Target, a bacterial acylphosphatase: MSEIRKRIVFYGRVQGVGFRYTAKYLAQSLQLTGWVKNEWDGTVTMEIQGREPMINKLLVGLNQGHFITIEGMDTEEIPLEKESSFTVR

Starting antibody Fv: VH: QVQLVQSGAEVKKPGASVKVSCKASGYNSNSVNIHWVRQAPGQGLEWMGYINLYVGLTKYAQNFQDRVTMTRDTSISTAYMELSRLRSDDTAVYYCARVPRKPRYTGFYYWGQGTTVTVSS VL: DIVMSQSPSSLSASVGDRVTITCKSSQSLYFSGYDDNLLAWYQQKPGKSPKLLIYWASKRASGVPDRFSGSGSGTDFTLTISSLQPEDFATYYCQQQLSLYTFGQGTKLEIK

This is the structural model for those sequences.
């Protein structure tokens, strides 16, 4: 079992573009858990947990969003949590 | 401390390809988009596309879509721009550029030094 | 595609002058996610890389002197240099950032 958990801050055109909804849909379809939140400063913070290849598929899917432009990410590996769902905060 | 360092000048014949590199340095540089912008002699700036260094996904300007390929090597934090089927009007300085990883920011603050590509018979 | 038009294409001015350069876009550059307009201004001197001056129509980038200011909204934008200095003679470009990226054709500012 090689699940990991990451905290990612997304920079760019990431709010008002369906980012959180797209992230939730992708996470559910890829059996990933965690949460996603718009920040007051225009960034998006996500915690995402599961197998790393599935996390990478989620990131590819987000970048393919028609209105989404991810200019950069601050990524940190963090301790695993016991979770059963992916939520929008 | 953020730097973008590009490969050296190139001379090519029509019909050839050119591959320009852009090495990103600085803290946590492997999680950004690298943009490519060119400038023909005496002309304005023209955006060509970007590649995300982390996931490798690209977006290209429409008029370059069929000739440009952008790739990366994450182990050395380097982006590549390859332009194929070169014509004499592809003679230009090619720049890489980057948006800072800062909240509520969209401008190209960091620029490489430019790479001159000359296409001539 | 968003078309960007700058005017004038060139102008001559003296040190100390106030200079105004305009940029028009074919579509509004307002982005509701940031509640602002996604328009940037760049300065470029011969043989040098471009330098970001202004982003979001009016925000000065780090290290840019306060004599440079940007204004406007929607489709009409202005870069103003309040008192020209010798180092300000350059070419200036606007750039829309709403739908991918498009530069204006540039405005060359020459010493009179």
């Amino acid at each position: 079992m090689s699940e990991i958990r990451k905290r990612i801050v997304f920079y760019g055109r990431v709010q008002g573009v369906g980012f959180r909804y797209t992230a939730k849909y992708l996470a559910q379809s890829l059996q990933l858990t965690g949460w996603v939140k718009n920040e007051w400063d225009g960034t998006v913070t996500m915690e995402i947990q599961g197998r790393e290849p599935m996390i990478n598929k989620l990131l590819v899917g987000l970048n393919q969003g028609h209105f989404i432009t991810i200019e950069g990410m601050d990524t940190e590996e963090i301790p695993l949590e016991k979770e059963s769902s992916f939520t929008v905060r | 401390q953020v730097q973008l360092v590009q490969s050296g000048a190139e001379v090519k014949k029509p019909g050839a390809s050119v591959k320009v590199s852009c090495k990103a340095s600085g803290y946590n540089s492997n999680s950004v988009n690298i943009h490519w912008v060119r400038q023909a002699p005496g002309q304005g700036l023209e955006w060509m596309g970007y590649i995300n260094l982390y996931v490798g996904l690209t977006k290209y300007a429409q008029n370059f879509q069929d000739r440009v390929t952008m790739t990366r090597d994450t182990s050395i934090s380097t982006a590549y721009m390859e332009l194929s089927r070169l014509r004499s009007d592809d003679t230009a300085v090619y720049y890489c550029a980057r948006v800072p990883r800062k909240p509520r920011y969209t401008g190209f603050y960091y620029w490489g030094q430019g790479t001159t590509v000359t296409v001539s018979s | 595609d968003i078309v960007m038009s700058q005017s004038p294409s060139s102008l001559s001015a003296s040190v100390g002058d106030r200079v105004t350069i305009t940029c028009k876009s074919s579509q509004s550059l307002y982005f509701s996610g940031y509640d602002d307009n996604l328009l940037a201004w760049y300065q470029q001197k011969p043989g040098k890389s471009p330098k970001l001056l202004i982003y979001w129509a009016s925000k000065r980038a780090s290290g840019v002197p306060d004599r440079f200011s940007g204004s406007g909204s929607g489709t009409d934008f202005t870069l103003t240099i309040s008192s020209l200095q010798p180092e300000d003679f350059a070419t200036y470009y606007c750039q829309q950032q709403l739908s991918l990226y498009t530069f204006g054709q540039g405005t060359k500012l020459e010493i009179k």

The site centred on the target strand from I70 to D74, flanked by a helix carrying L59 and N63 and by the loops around R13 and D41. Target residues are written without a prefix, while H: and L: mark the antibody's heavy and light chains, each numbered sequentially. All structures and outcomes described here were predicted by computation, and none was checked at the bench. Each round was built on and compared with the template, meaning the best design up to that point.

Round 1 made the replacement L:Y101N in CDR-L3, where the tyrosine hydrogen-bonded to E71. The variant scored level with the template and was not kept. The shorter asparagine had no consistent contact with the target. The lost bond may have been dispensable because H:N33 and H:H35 also supplied partners for E71.

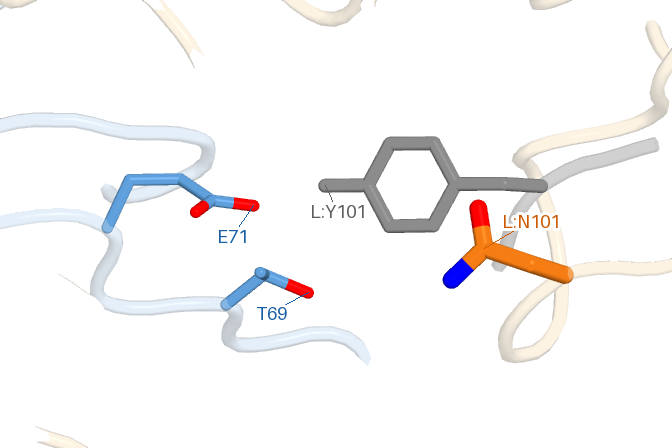
L:Y101N beside T69 and E71, with the old side chain in gray, the new one in orange and target residues in blue. Dashes in these pictures mark polar contacts in a single prediction; the text follows the consensus of the predictions, so the two can differ.

In round 2, L:L98P changed a CDR-L3 leucine whose backbone hydrogen-bonded to R13. This made no real difference, and the template stayed. Proline kept the bond, consistent with a main-chain contact that did not need the leucine side chain.

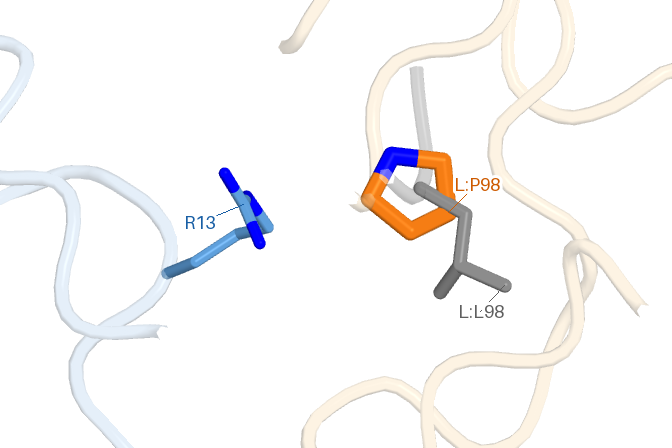
L:L98P and the target's R13.

Round 3 combined H:Y54W and H:V55Q in CDR-H2 with H:V99I in CDR-H3. H:Y54 had hydrogen-bonded to K6 and rested against L59 and M73, H:V55 had touched L59, and H:V99 had lain against E71. Together they scored about the same as the template, and none was carried forward. The tryptophan lost K6 and L59 and lay along I70, G72 and M73, while the other two kept their partners. The design seemed to have traded contacts of similar worth.

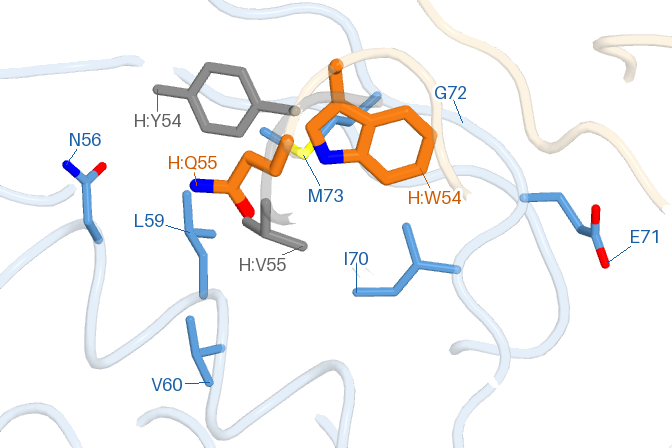
H:Y54W and H:V55Q among N56, L59, V60 and the strand from I70 to M73.

H:K59Y, in round 4, replaced a CDR-H2 lysine that donated a hydrogen bond to the backbone of I68. The result was on a par with the template, which was retained. Tyrosine found no lasting partner, though H:N28 gained a hydrogen bond to D74 elsewhere. Either the lysine's bond counted for little or that gain offset it.

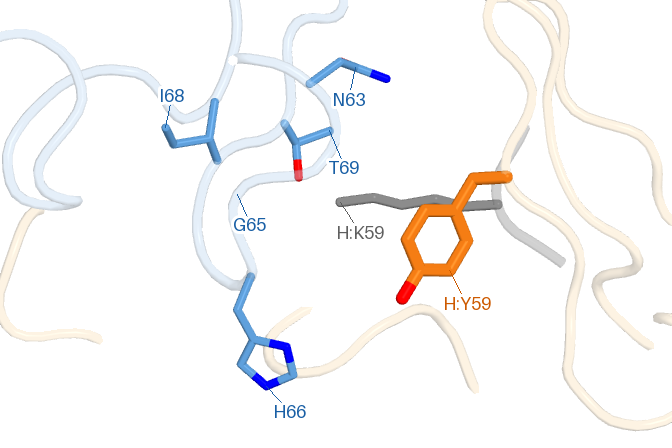
H:K59Y near N63, G65, H66, I68 and T69.

Round 5 brought together H:V32H in CDR-H1 and H:V99K and H:R104Q in CDR-H3. H:V32 had grazed E71 and G72, H:V99 had contacted E71, and H:R104 had leaned on D41 and G42. Scoring neither above nor below the template, the set was dropped. Histidine stayed at the fringe of the interface, lysine formed a salt bridge with E71, and glutamine let go of the D41 loop. A gain could have cancelled a loss, or each replacement could have mattered little.

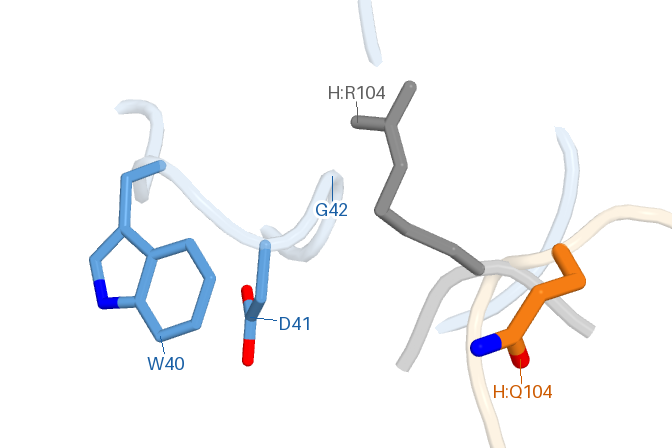
H:R104Q next to W40, D41 and G42.

Round 6 tried H:V99K alone, again replacing the valine that sat against E71. It too tied with the template, so valine remained. The salt bridge formed again without benefit, perhaps because pairing the charges only repaid the cost of stripping water from them. This also argued against a hidden gain from the lysine in round 5.

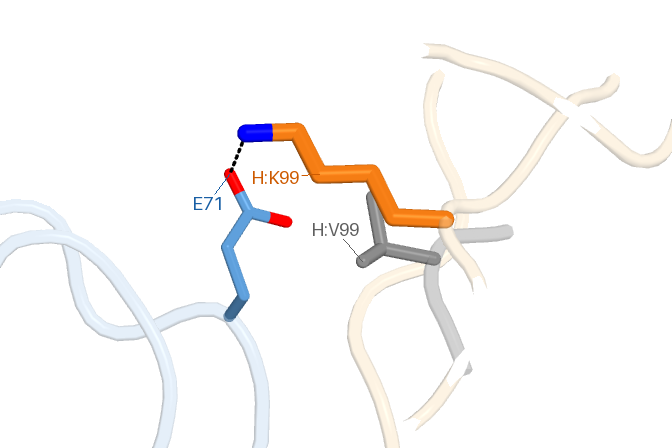
H:V99K facing E71.

In round 7, H:N28T altered a CDR-H1 asparagine that only brushed D74. The variant scored much as the template did and was set aside. Threonine made no regular contact, and this peripheral position probably had little to lose.

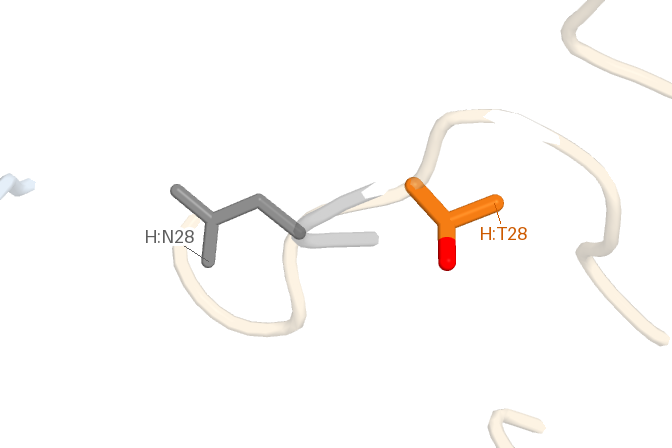
H:N28T, with the old binder superimposed on the new pose and no target residue near enough to draw.

Round 8 paired H:S31G in CDR-H1 with L:Y34W in CDR-L1. The serine had touched M73 and shared a backbone-to-backbone hydrogen bond with it, while the tyrosine had bonded to the backbone of G12 and lain against R13. The pair scored above the template and took its place. Glycine kept the backbone bond, which needs no side chain. Tryptophan gave up the hydrogen bond and covered both G12 and R13. A broad ring may suit the flat surface that a target glycine exposes, but neither replacement was tried alone, so the credit could not be divided.

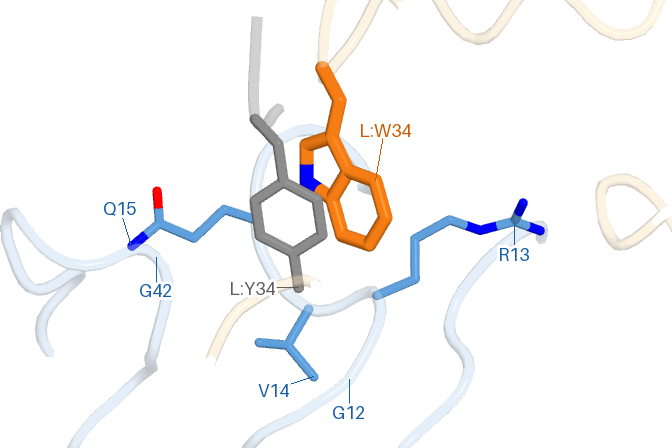
L:Y34W with G12, R13, V14, Q15 and G42.

Round 9 changed all three heavy-chain CDRs, with H:N33D, H:N52V and H:P103H. H:N33 had hydrogen-bonded to the backbones of I70 and E71, H:N52 had skimmed M73, and H:P103 had nestled against D41 and T43. This variant scored far below the template and was discarded. No reliable pose was predicted, so there were no new contacts to read. Aspartate would remove a side-chain hydrogen-bond donor and put a negative charge beside E71, and losing the proline could loosen CDR-H3, but any of the three might have been responsible.

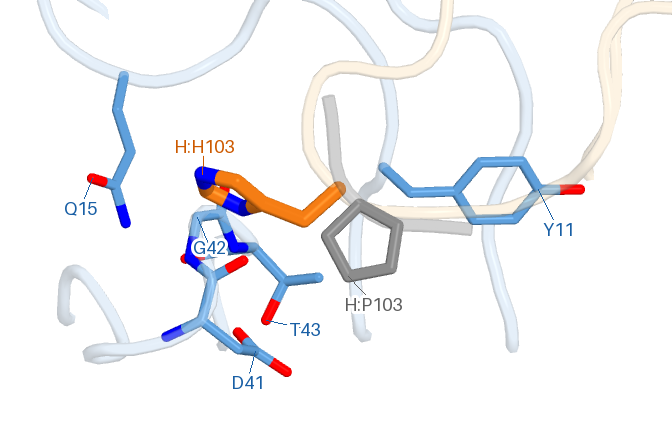
H:P103H, with the variant overlaid on the earlier design's pose, near Y11, Q15, D41, G42 and T43.

L:F31Y, in round 10, added a hydroxyl to a CDR-L1 ring that rested on R13 and V17. It scored above the template and was carried forward. Tyrosine kept both contacts and added a hydrogen bond to the backbone of Q15, while a few CDR-H2 contacts also shifted. The likely advantage was that the hydroxyl satisfied a polar group on the target loop without sacrificing the ring's packing.

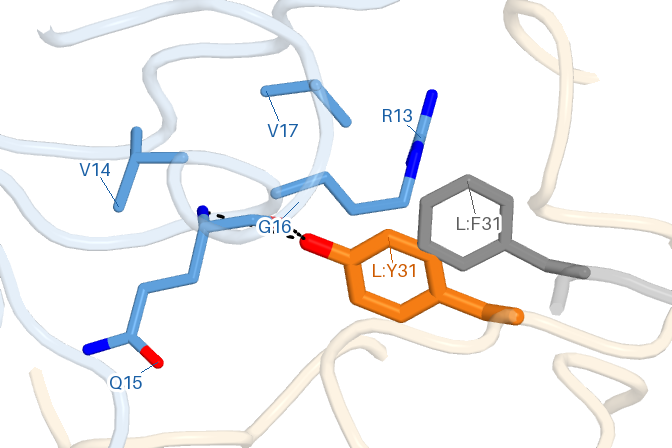
L:F31Y along the target loop from R13 to V17.

Round 11 made the adjacent CDR-H1 replacements H:V32Y and H:N33I. The valine had only marginal contact with E71 and G72, whereas the asparagine lay against E71 and bonded to the backbones of I70 and E71. The pair scored below the template and was rejected. Tyrosine packed against E71 and G72 and hydrogen-bonded to D74. Isoleucine kept the main-chain bond to E71 but lost the bond to I70, and H:Y50 lost its bond to N63. Putting a nonpolar side chain against the polar edge of the strand was a plausible cause, although the bulky tyrosine could not be ruled out.

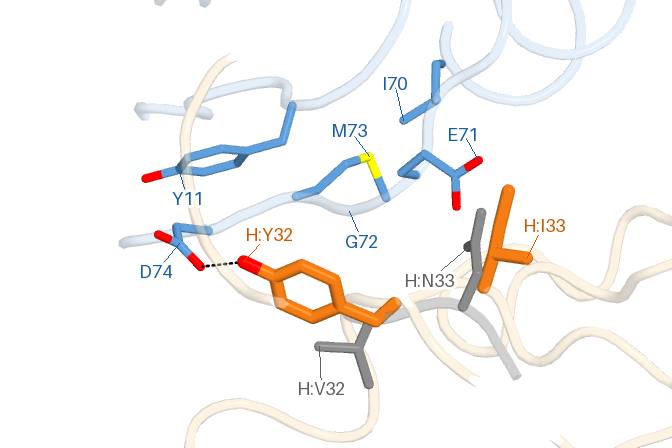
H:N33I and H:V32Y beside Y11 and the strand from I70 to D74.

In round 12, H:R101D reversed the charge of a CDR-H3 arginine that lay against Y11 and formed a salt bridge with D74. The variant scored below the template, so arginine stayed. Aspartate lost both interactions and placed its carboxylate close to that of D74. Repulsion and lost packing probably both contributed.

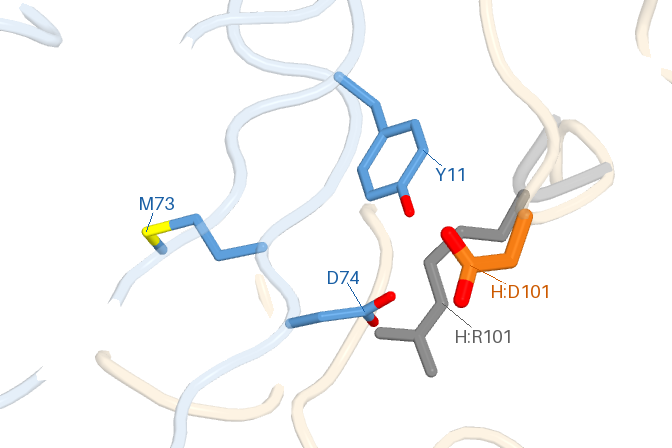
H:R101D with Y11, M73 and D74.

Round 13 introduced L:G33A at a CDR-L1 glycine that scarcely reached Q15. Scoring above the template, this design became the new one. Alanine sat against Q15, while elsewhere H:K59 gained a bond to the backbone of G65 and L:Y31 lost touch with V17. The methyl group may have filled a small gap, and it may also have steadied the loop, since alanine allows fewer backbone shapes than glycine.

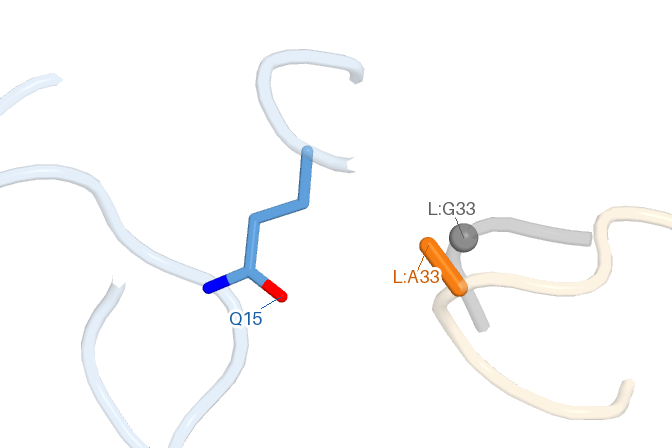
L:G33A next to Q15.

Round 14 combined H:N52M in CDR-H2 with L:Q97S in CDR-L3. The asparagine had lightly touched G72 and M73, and the glutamine's backbone had hydrogen-bonded to R13. The outcome was a tie, leaving the template unchanged. Methionine reached N63, I70 and M73, but serine kept only a glancing contact with R13. Better packing on one side may have been offset by the bond lost on the other.

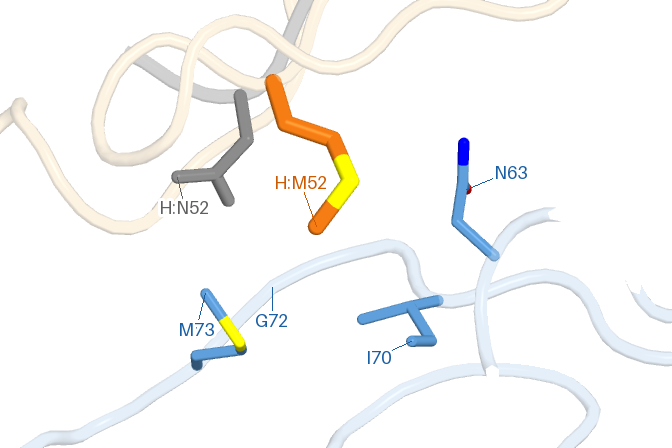
H:N52M among N63, I70, G72 and M73.

In round 15, H:N52M appeared with two other CDR-H2 replacements, H:Y54S and H:G56N. H:N52 had the same faint contact with G72 and M73, and in this template neither H:Y54 nor H:G56 held on to the target. The three scored above the template and were adopted. Methionine settled on G72 and M73, serine just reached M73, and the new asparagine grazed V60. H:Y50 also gained contact with T69, and H:R101 with G72. A flexible nonpolar side chain plausibly suited the surface around M73, but H:N52M had brought no net gain in round 14 and was never tried alone, so the improvement belonged to the group.

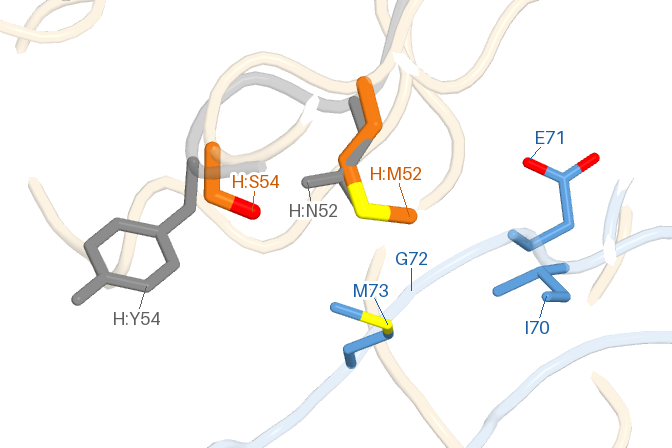
H:N52M and H:Y54S along I70, E71, G72 and M73.

The round 15 design was the best of the series and scored far above the start, with a confidently predicted interface. It carried H:S31G, H:N52M, H:Y54S, H:G56N, L:F31Y, L:G33A and L:Y34W.

Its sequence: VH: QVQLVQSGAEVKKPGASVKVSCKASGYNSNGVNIHWVRQAPGQGLEWMGYIMLSVNLTKYAQNFQDRVTMTRDTSISTAYMELSRLRSDDTAVYYCARVPRKPRYTGFYYWGQGTTVTVSS VL: DIVMSQSPSSLSASVGDRVTITCKSSQSLYYSAWDDNLLAWYQQKPGKSPKLLIYWASKRASGVPDRFSGSGSGTDFTLTISSLQPEDFATYYCQQQLSLYTFGQGTKLEIK

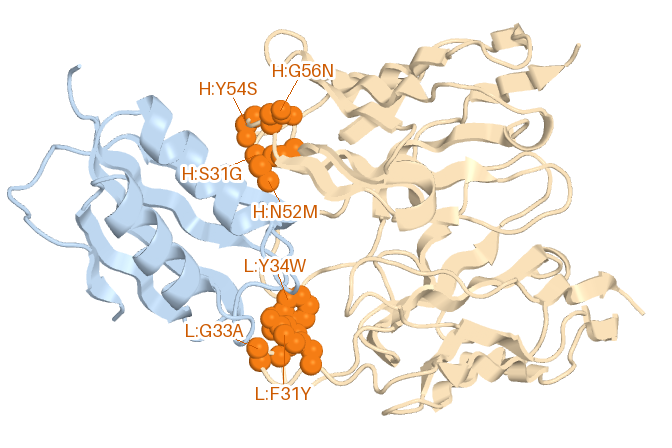
The whole final complex, with the target in pale blue, the binder in pale orange and side chains that differ from the start as orange spheres.

Overall, the predictions favored a binder that held the I70 to D74 strand with its heavy chain and the R13 loop with its light chain. On the strand, that meant backbone pairing through H:G31 and H:N33, polar partners for E71 in H:N33 and H:H35, and a long, positively charged side chain, H:R101, against Y11 and D74. Near M73 they favored the nonpolar H:M52 in company with the small, polar H:S54 and H:N56. On the loop they favored a hydroxyl-bearing ring, L:Y31, and a small nonpolar side chain, L:A33, both reaching Q15, along with the broad ring of L:W34 over G12, which was assessed only together with H:G31.

The clearest thing to avoid was an acid in place of H:R101, facing D74. Replacing H:N33 also looked risky, since both variants that did so scored below their templates, though each carried other replacements. An extra salt bridge to E71 from H:K99 offered no predicted advantage over valine.